The binder covers a mixed surface made of one helical face, the strands beside it and a few loop residues. The helix offers acidic, small polar and basic side chains around an exposed valine. The strands add an acidic patch, an aromatic pair and an edge whose backbone is open to pairing. The target is a phage gp6-like head-tail connector protein from Weeksellaceae, a family whose members help join the viral head to its tail. Every structure and every outcome below is computed; none comes from a binding experiment.

Target sequence: MKTLKERLRGLFDLTSKDETAEELYIILDDYISSVAVRLEREYNFKDFETGEDVGGDCFVTPPSKGEFYVAHKGIYEVMQVTHVYDSSRRAGTIYLKKARDLKPAG

Starting binder, 84 residues: SEIDRELRFMGARIQGDQTIYRFEYRDNIIRVVEDYANNRIYVKAIRRDDDGRLEIVARTILRLSDIDESPEEIAKDFIRENGL

Computed backbone of the complex, before any changes:
């Protein structure tokens, strides 16, 4: 597996500006994604009104109370966020209340 | 197959010009991102390391316009191809 430095040096072997730009994009995306994922924490989602588990997501910075989480099935208001400080567990729970639907017409 | 039985859809979010789908398969998070602005699909397997931090253990990039499969089928193919 090549290091980041080795991959960047490889750009100087390319003869096309378009090829160089594409390879640089891939290198940057790989690096940024790896850093971002290691900073992410998992959060459980619960329905604010019922307390039922409704899924989860990973965030570096979770949405706060009063902000909105835009999902495929609709828009949800963040009603509460609880945090658990433990490196071996999920970082907390985000309680959601449906604000509006984003589903296709029909 | 075990993949068909064990793959669970955990939700999706819309972020800008991307739709980010999340699946679980055993101890893996399988993230499928449709990036409409760049005509790409990013697929990642994410697992906890020994310290409990998330890390990418497999990845691929596909051209969105070339793909006629659902995010669920993309995730299944990815799991098979990477032996997850």
């Amino acid at each position: 597996m090549k290091t980041l430095k080795e991959r960047l040096r490889g750009l100087f072997d390319l003869t096309s500006k378009d090829e160089t730009a594409e390879e640089l994009y891939i290198i940057l995306d790989d690096y940024i994604s790896s850093v971002a994922v290691r900073l992410e924490r998992e959060y459980n989602f619960k329905d604010f009104e019922t307390g039922e588990d409704v899924g989860g997501d990973c965030f570096v910075t979770p949405p706060s109370k009063g902000e909105f989480y835009v999902a495929h099935k609709g828009i949800y208001e963040v009603m509460q966020v609880t945090h658990v400080y433990d490196s071996s567990r999920r970082a907390g729970t985000i309680y959601l209340k449906k604000a509006r639907d984003l589903k296709p017409a029909g | 197959s075990e993949i068909d039985r064990e793959l669970r859809f955990m939700g999706a979010r819309i972020q800008g010009d991307q739709t980010i789908y999340r699946f679980e398969y055993r101890d893996n998070i399988i993230r499928v991102v449709e990036d409409y602005a760049n005509n790409r699909i990013y697929v990642k397997a994410i697992r906890r390391d020994d310290d409990g931090r998330l890390e990418i253990v497999a990845r691929t990039i596909l051209r969105l316009s070339d793909i006629d499969e659902s995010p669920e089928e993309i995730a299944k193919d990815f799991i098979r191809e990477n032996g997850l």

In the starting model, binder strand 1 pairs through its backbone with target V70 and H72, while binder R13 and R22 form salt bridges with target D57. Binder strands 4 and 5 lie over the helix and the acidic patch, where I46, L54 and I56 all contact target V37. This starting binder is the first incumbent.

## Design 1: K44N, L54W, R59Y

Three mutations fall on binder strands 4 and 5. In the incumbent, K44 hydrogen-bonds to target S33, L54 lies against target V37, E40 and E42, and R59 forms a salt bridge with target D30. Predicted affinity falls steeply, and the incumbent stays. The model places none of the new side chains reliably, so their contacts are unknown. The bulk of tryptophan may not suit the site that leucine fills, but the three mutations cannot be separated.

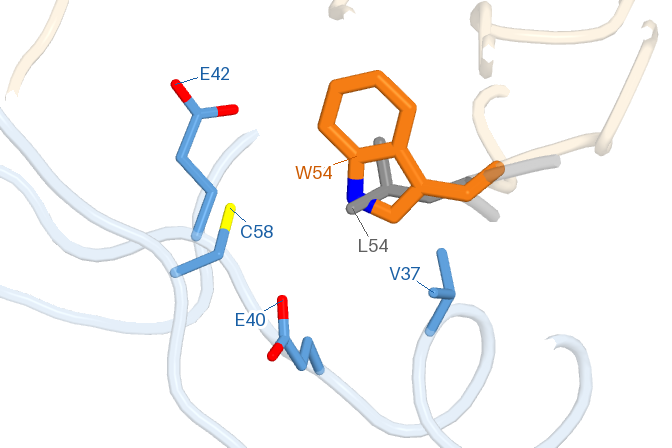
L54W in close-up, with the old side chain gray, the new one orange and target V37, E40, E42 and C58 blue. The close-ups each come from a single predicted structure, whose polar contacts are dashed; the text goes by what most predictions agree on, which may be fewer bonds.

## Design 2: K44R, R48M

Both mutations are on binder strand 4. K44 hydrogen-bonds to target S33, and R48 forms a salt bridge with target E42. Predicted affinity is essentially unchanged, so the incumbent is kept. R44 now forms a salt bridge with target D29, while M48 rests against target R89. One salt bridge is gained as another is lost, which may be why the two roughly cancel.

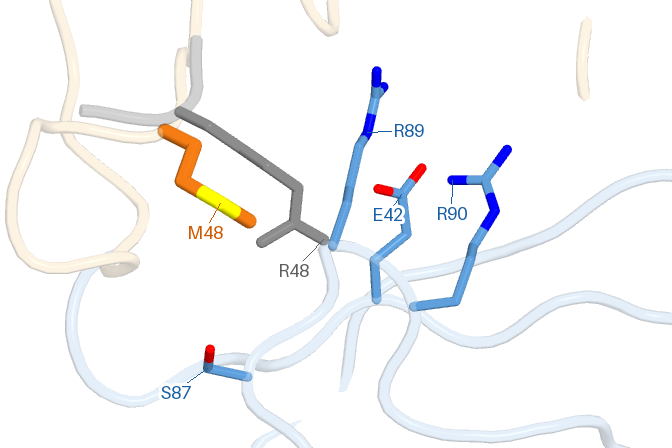
R48M in close-up, with target E42, S87, R89 and R90.

## Design 3: R48L, R53S

R48 is mutated again, this time alongside R53 on binder strand 5. R48 has its salt bridge with target E42; R53 lies against target R38, a residue of the same charge. The design ranks far worse in predicted affinity and is set aside. Neither new side chain has a dependable position. Loss of charge at position 48 is not a sufficient explanation, because R48M kept pace in the previous design, and the share due to R53S cannot be isolated.

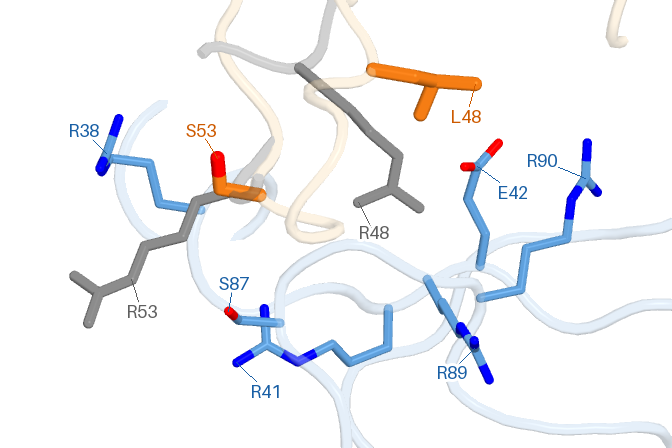
R48L and R53S laid onto the earlier design's pose, with target R38, R41, E42, S87, R89 and R90.

## Design 4: N38Y, L54K

N38 sits in a binder loop and has no lasting contact with the target. L54, on strand 5, contacts target V37, E40 and E42. With both mutated, predicted affinity falls, and the incumbent remains in place. Y38 also finds no lasting contact, and K54 keeps only the one with target E42. The likely cost is the lost apolar contact with V37, which a charged lysine replaces poorly.

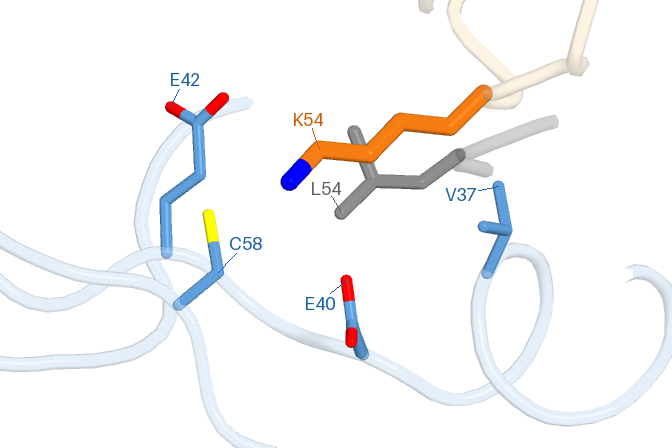
L54K in close-up, with target V37, E40, E42 and C58.

## Design 5: E55F

A single mutation replaces E55 on binder strand 5, which forms a salt bridge with target R38. The design ranks better in predicted affinity and becomes the new incumbent. F55 makes only slight contact with target V37 and R38, and binder R53 no longer rests against R38. These contacts do not explain why losing a salt bridge should help.

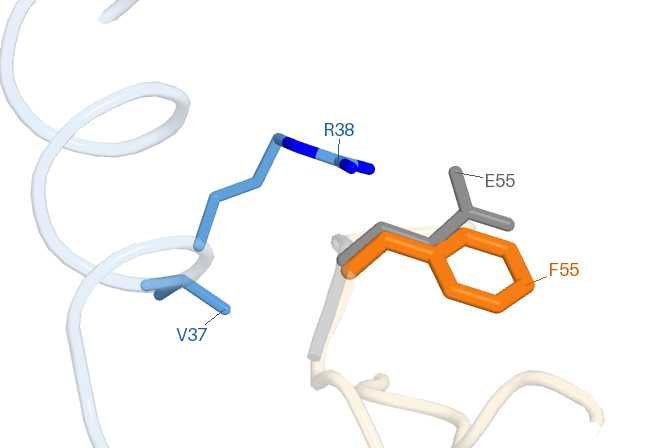
E55F in close-up, with target V37 and R38.

## Design 6: I46E

I46, on binder strand 4, lies against target V37. Here it alone becomes glutamate. Predicted affinity drops sharply, so the E55F design remains the incumbent. The model gives E46 no reliable placement. A plausible reason is that a negative charge is a poor partner for valine, where isoleucine offers an apolar one.

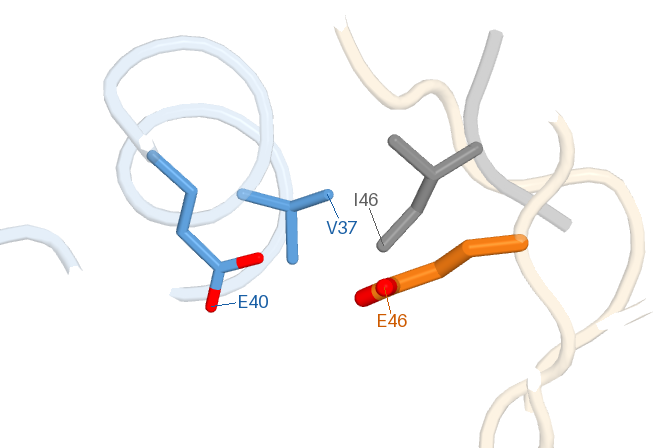
I46E in close-up, with target V37 and E40.

## Design 7: G11I, I56Q

G11, on binder strand 1, has no lasting contact with the target; I56, on strand 5, touches target S33 and V37. Mutated together, they give a design with higher predicted affinity, which takes over as the incumbent. I11 now reaches target Y69, A71 and H72. Q56 hydrogen-bonds to target D30, S33 and S34 and still touches V37. Elsewhere, binder R22 loses its salt bridge with target D57. The gain may reflect added apolar surface at 11, polar matching at 56, or both.

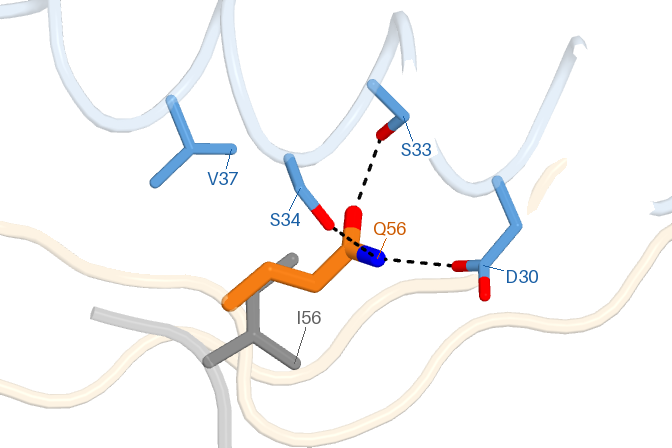
I56Q in close-up, with target D30, S33, S34 and V37.

## Design 8: R48Y

In the current incumbent, R48 forms a salt bridge with target E42 but also sits near target R89, which carries the same charge. It is mutated alone to tyrosine. The prediction barely moves, and the incumbent stands. Y48 hydrogen-bonds to E42 and lies against R89. Tyrosine gives up the salt bridge but also the repulsion, a trade that could leave the balance level.

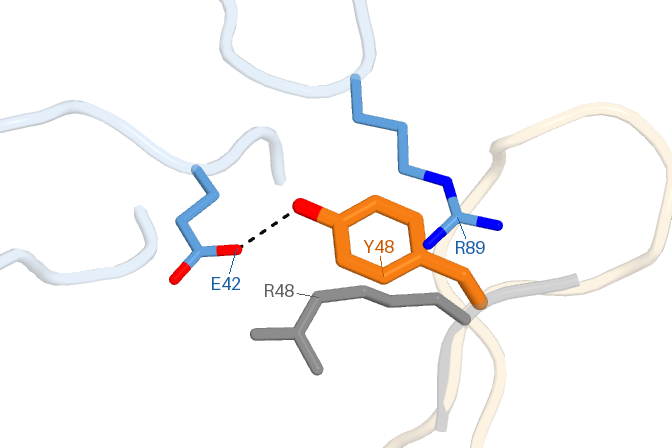
R48Y in close-up, with target E42 and R89.

## Design 9: K44N, G52D

K44 hydrogen-bonds to target S33 and touches V37, while G52, on binder strand 5, only grazes target S88 and R89. Mutating both leaves predicted affinity about level, and the incumbent does not change. N44 keeps the hydrogen bond to S33, and D52 forms a salt bridge with R89. That new salt bridge brings no visible benefit, and the contacts do not show why.

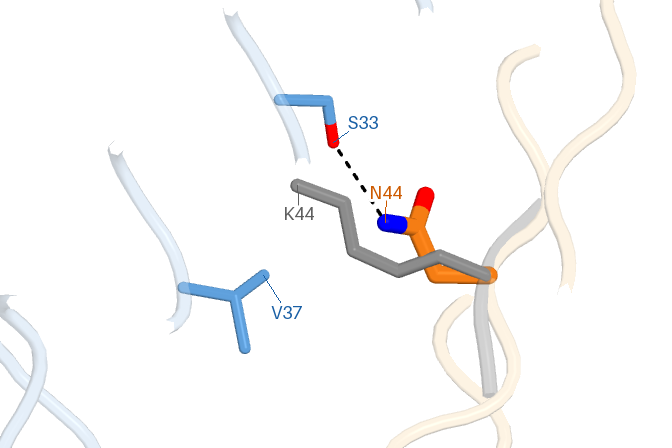
K44N in close-up, with target S33 and V37.

## Design 10: I61V

I61, on binder strand 5, rests against target Y25 and D29. Valine takes its place as the only mutation. There is no meaningful shift in predicted affinity, and the incumbent is retained. V61 has slight contact with D29 and none with Y25, as might be expected of a shorter side chain. This contact appears to contribute little to the prediction.

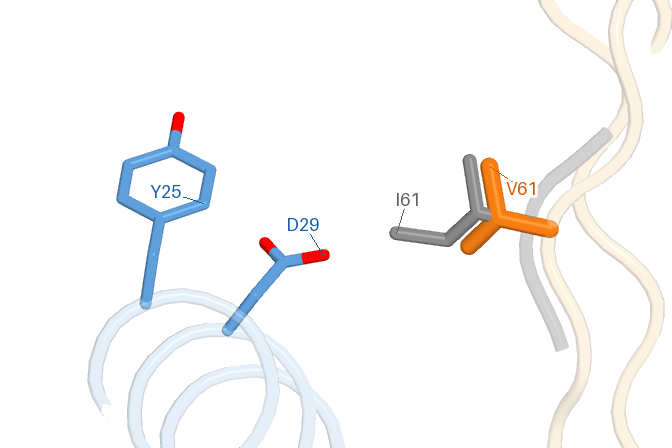
I61V in close-up, with target Y25 and D29.

## Design 11: I46R, Q56I

I46 contacts target V37, and Q56 hydrogen-bonds to target D30, S33 and S34. The first becomes arginine; the second returns to the isoleucine of the starting binder. Predicted affinity falls a long way, leaving the incumbent as it was. Neither new side chain is placed with confidence. Arginine at 46, like glutamate before it, puts a charge beside V37, which probably accounts for much of the loss; the effect of Q56I stays hidden.

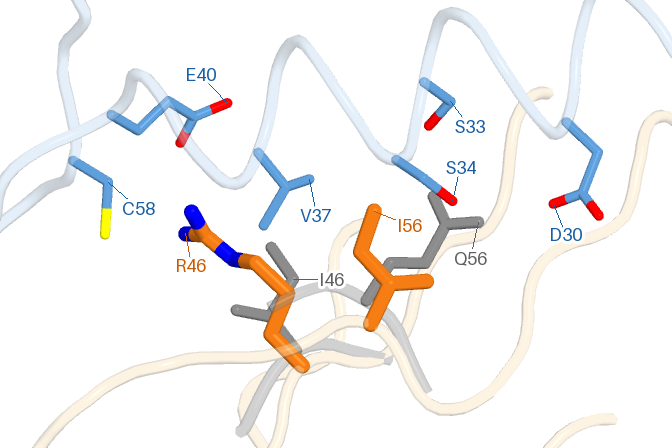
I46R and Q56I laid onto the earlier design's pose, with target D30, S33, S34, V37, E40 and C58.

## Design 12: R13Y, D51E

R13, on binder strand 1, forms a salt bridge with target D57 and lies against Y69. D51, in a binder loop, has only light contact with target S87 and S88. With both mutated, the design ranks far worse in predicted affinity, and the incumbent holds. Y13 hydrogen-bonds to D57 and touches F59 and Y69, while neighboring I11 loses Y69, A71 and H72. An uncharged tyrosine may not make up for the salt bridge, though D51E was changed too.

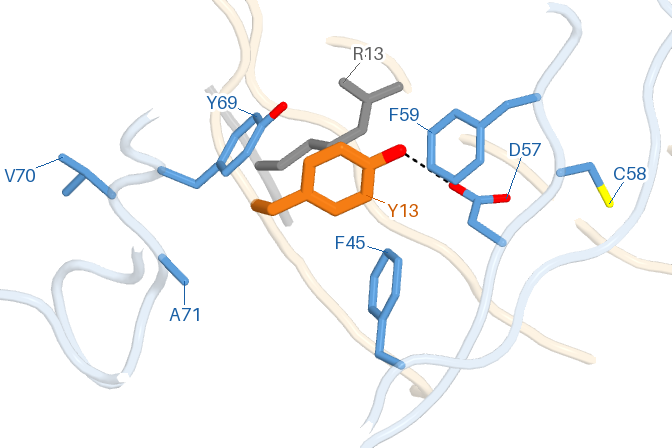
R13Y in close-up, with target F45, D57, C58, F59, Y69, V70 and A71.

## Design 13: F9M, R13Y, I61T

R13Y returns with two new partners. F9, on binder strand 1, lies against target H72; R13 has its salt bridge with D57; I61 contacts Y25 and D29. Again predicted affinity falls heavily, and the incumbent is unchanged. M9 has no lasting contact, Y13 hydrogen-bonds to D57, and T61 only brushes D29. Binder I14 also loses its backbone pairing with target V70. Loss of charge at 13 remains a plausible cause, but not an isolated one.

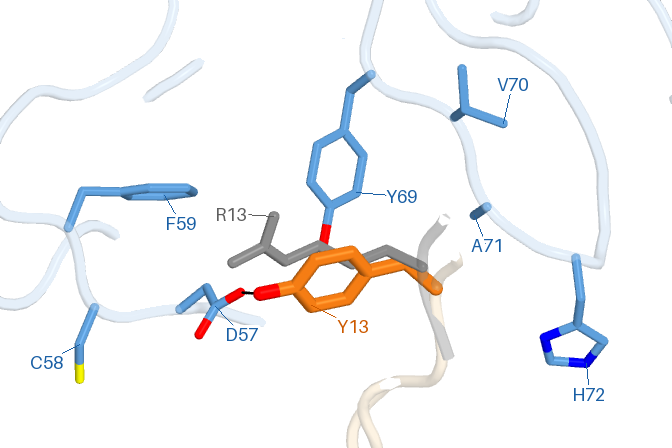
R13Y in close-up, with target D57, C58, F59, Y69, V70, A71 and H72.

## Design 14: M10N, K44N, R48Y

M10, on binder strand 1, lightly touches target H72. K44 contacts S33 and V37, and R48 contacts E42 and R89. The three mutations together raise predicted affinity, and this design becomes the incumbent. N10 hydrogen-bonds to the backbone of target G56 and lies against G55; Y48 hydrogen-bonds to E42; N44 has only slight contacts. R48Y alone, and K44N beside G52D, had each left the prediction level, so N10's new polar contact may matter most, though M10N is never tested alone.

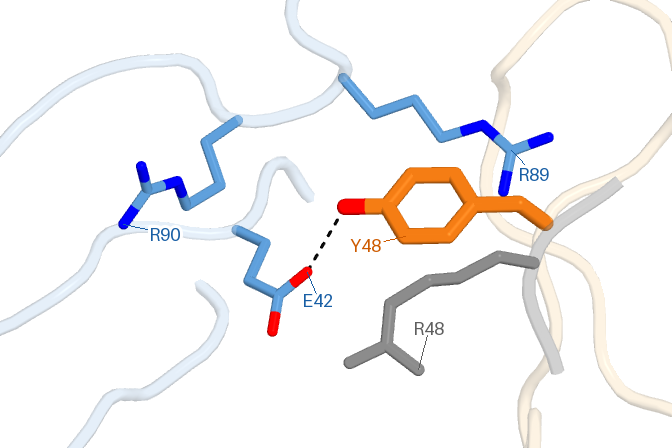
R48Y in close-up, with target E42, R89 and R90.

## Design 15: R59F

R59, on binder strand 5, forms a salt bridge with target D29 and a hydrogen bond to S33. Phenylalanine replaces it as the sole mutation. Predicted affinity stays much the same, and the incumbent is kept. F59 lies against target D29, D30 and S33. Broader aromatic contact may offset the lost charge and hydrogen bond.

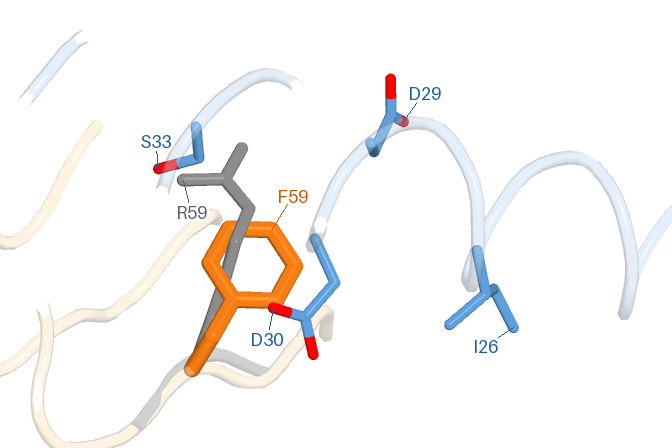
R59F in close-up, with target I26, D29, D30 and S33.

## Design 16: D49E, L54F

D49, on binder strand 4, forms a salt bridge with target R38. L54 now contacts target E40, R41 and C58, and its backbone hydrogen-bonds to R38. Mutating both lowers predicted affinity, so the incumbent is not replaced. E49 keeps the salt bridge, and F54 touches V37, E40, E42 and C58. Binder N10, however, loses its hydrogen bond to G56, and F55 its contact with R38. The larger ring at 54 may disturb its surroundings, but D49E cannot be excluded.

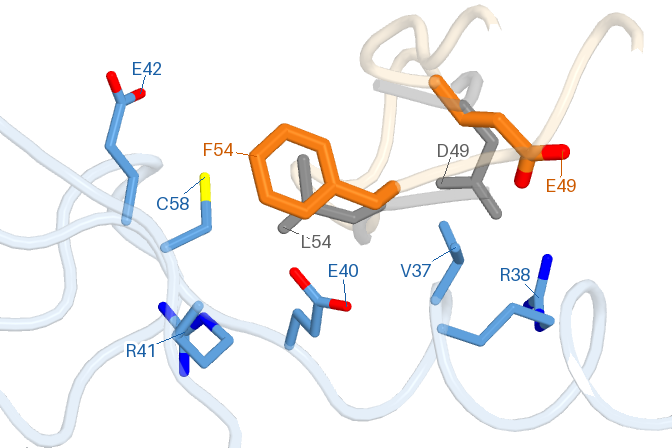
D49E and L54F in close-up, with target V37, R38, E40, R41, E42 and C58.

## The final design

The best design overall is the one from Design 14. It carries M10N, G11I, K44N, R48Y, E55F and I56Q, and its predicted affinity is far higher than that of the starting binder.

Final binder: SEIDRELRFNIARIQGDQTIYRFEYRDNIIRVVEDYANNRIYVNAIRYDDDGRLFQVARTILRLSDIDESPEEIAKDFIRENGL

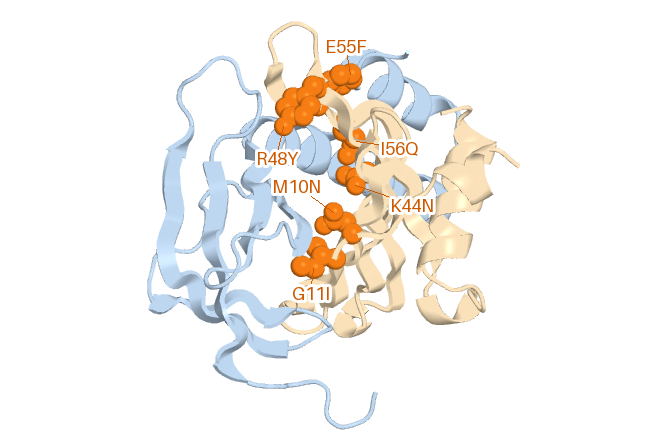
The whole final complex, with the target pale blue, the binder pale orange and the side chains that differ from the start shown as orange spheres.

## What this target wants from a binder

The predictions favor an apolar side chain at binder position 46, against target V37. Glutamate alone and arginine in company both cost heavily, so charge is best avoided there. Position 54 appears to favor leucine: tryptophan, lysine and phenylalanine all accompany losses, though never as lone mutations. Position 13 seems to need arginine facing target D57, since tyrosine fails twice, each time in company.

Along strand 1, the favored pattern is backbone pairing with target V70 and H72, isoleucine at 11 near Y69 and H72, and asparagine at 10 near G55 and G56. Over the helix, glutamine at 56 suits the polar group D30, S33 and S34. These three choices arrive in combinations, so their separate worth is uncertain. Phenylalanine at 55 is favored on its own evidence, although its contacts do not say why.

Other positions are more forgiving. Position 48 accepts tyrosine, which can engage both E42 and R89; methionine also holds level there, while leucine fails only alongside R53S. Asparagine or arginine can stand at 44, phenylalanine at 59 and valine at 61 without a clear predicted cost. The broader lesson is to protect the apolar contact with V37 and the charge facing D57, and to match polar groups around them. An added salt bridge is no guarantee of a better prediction.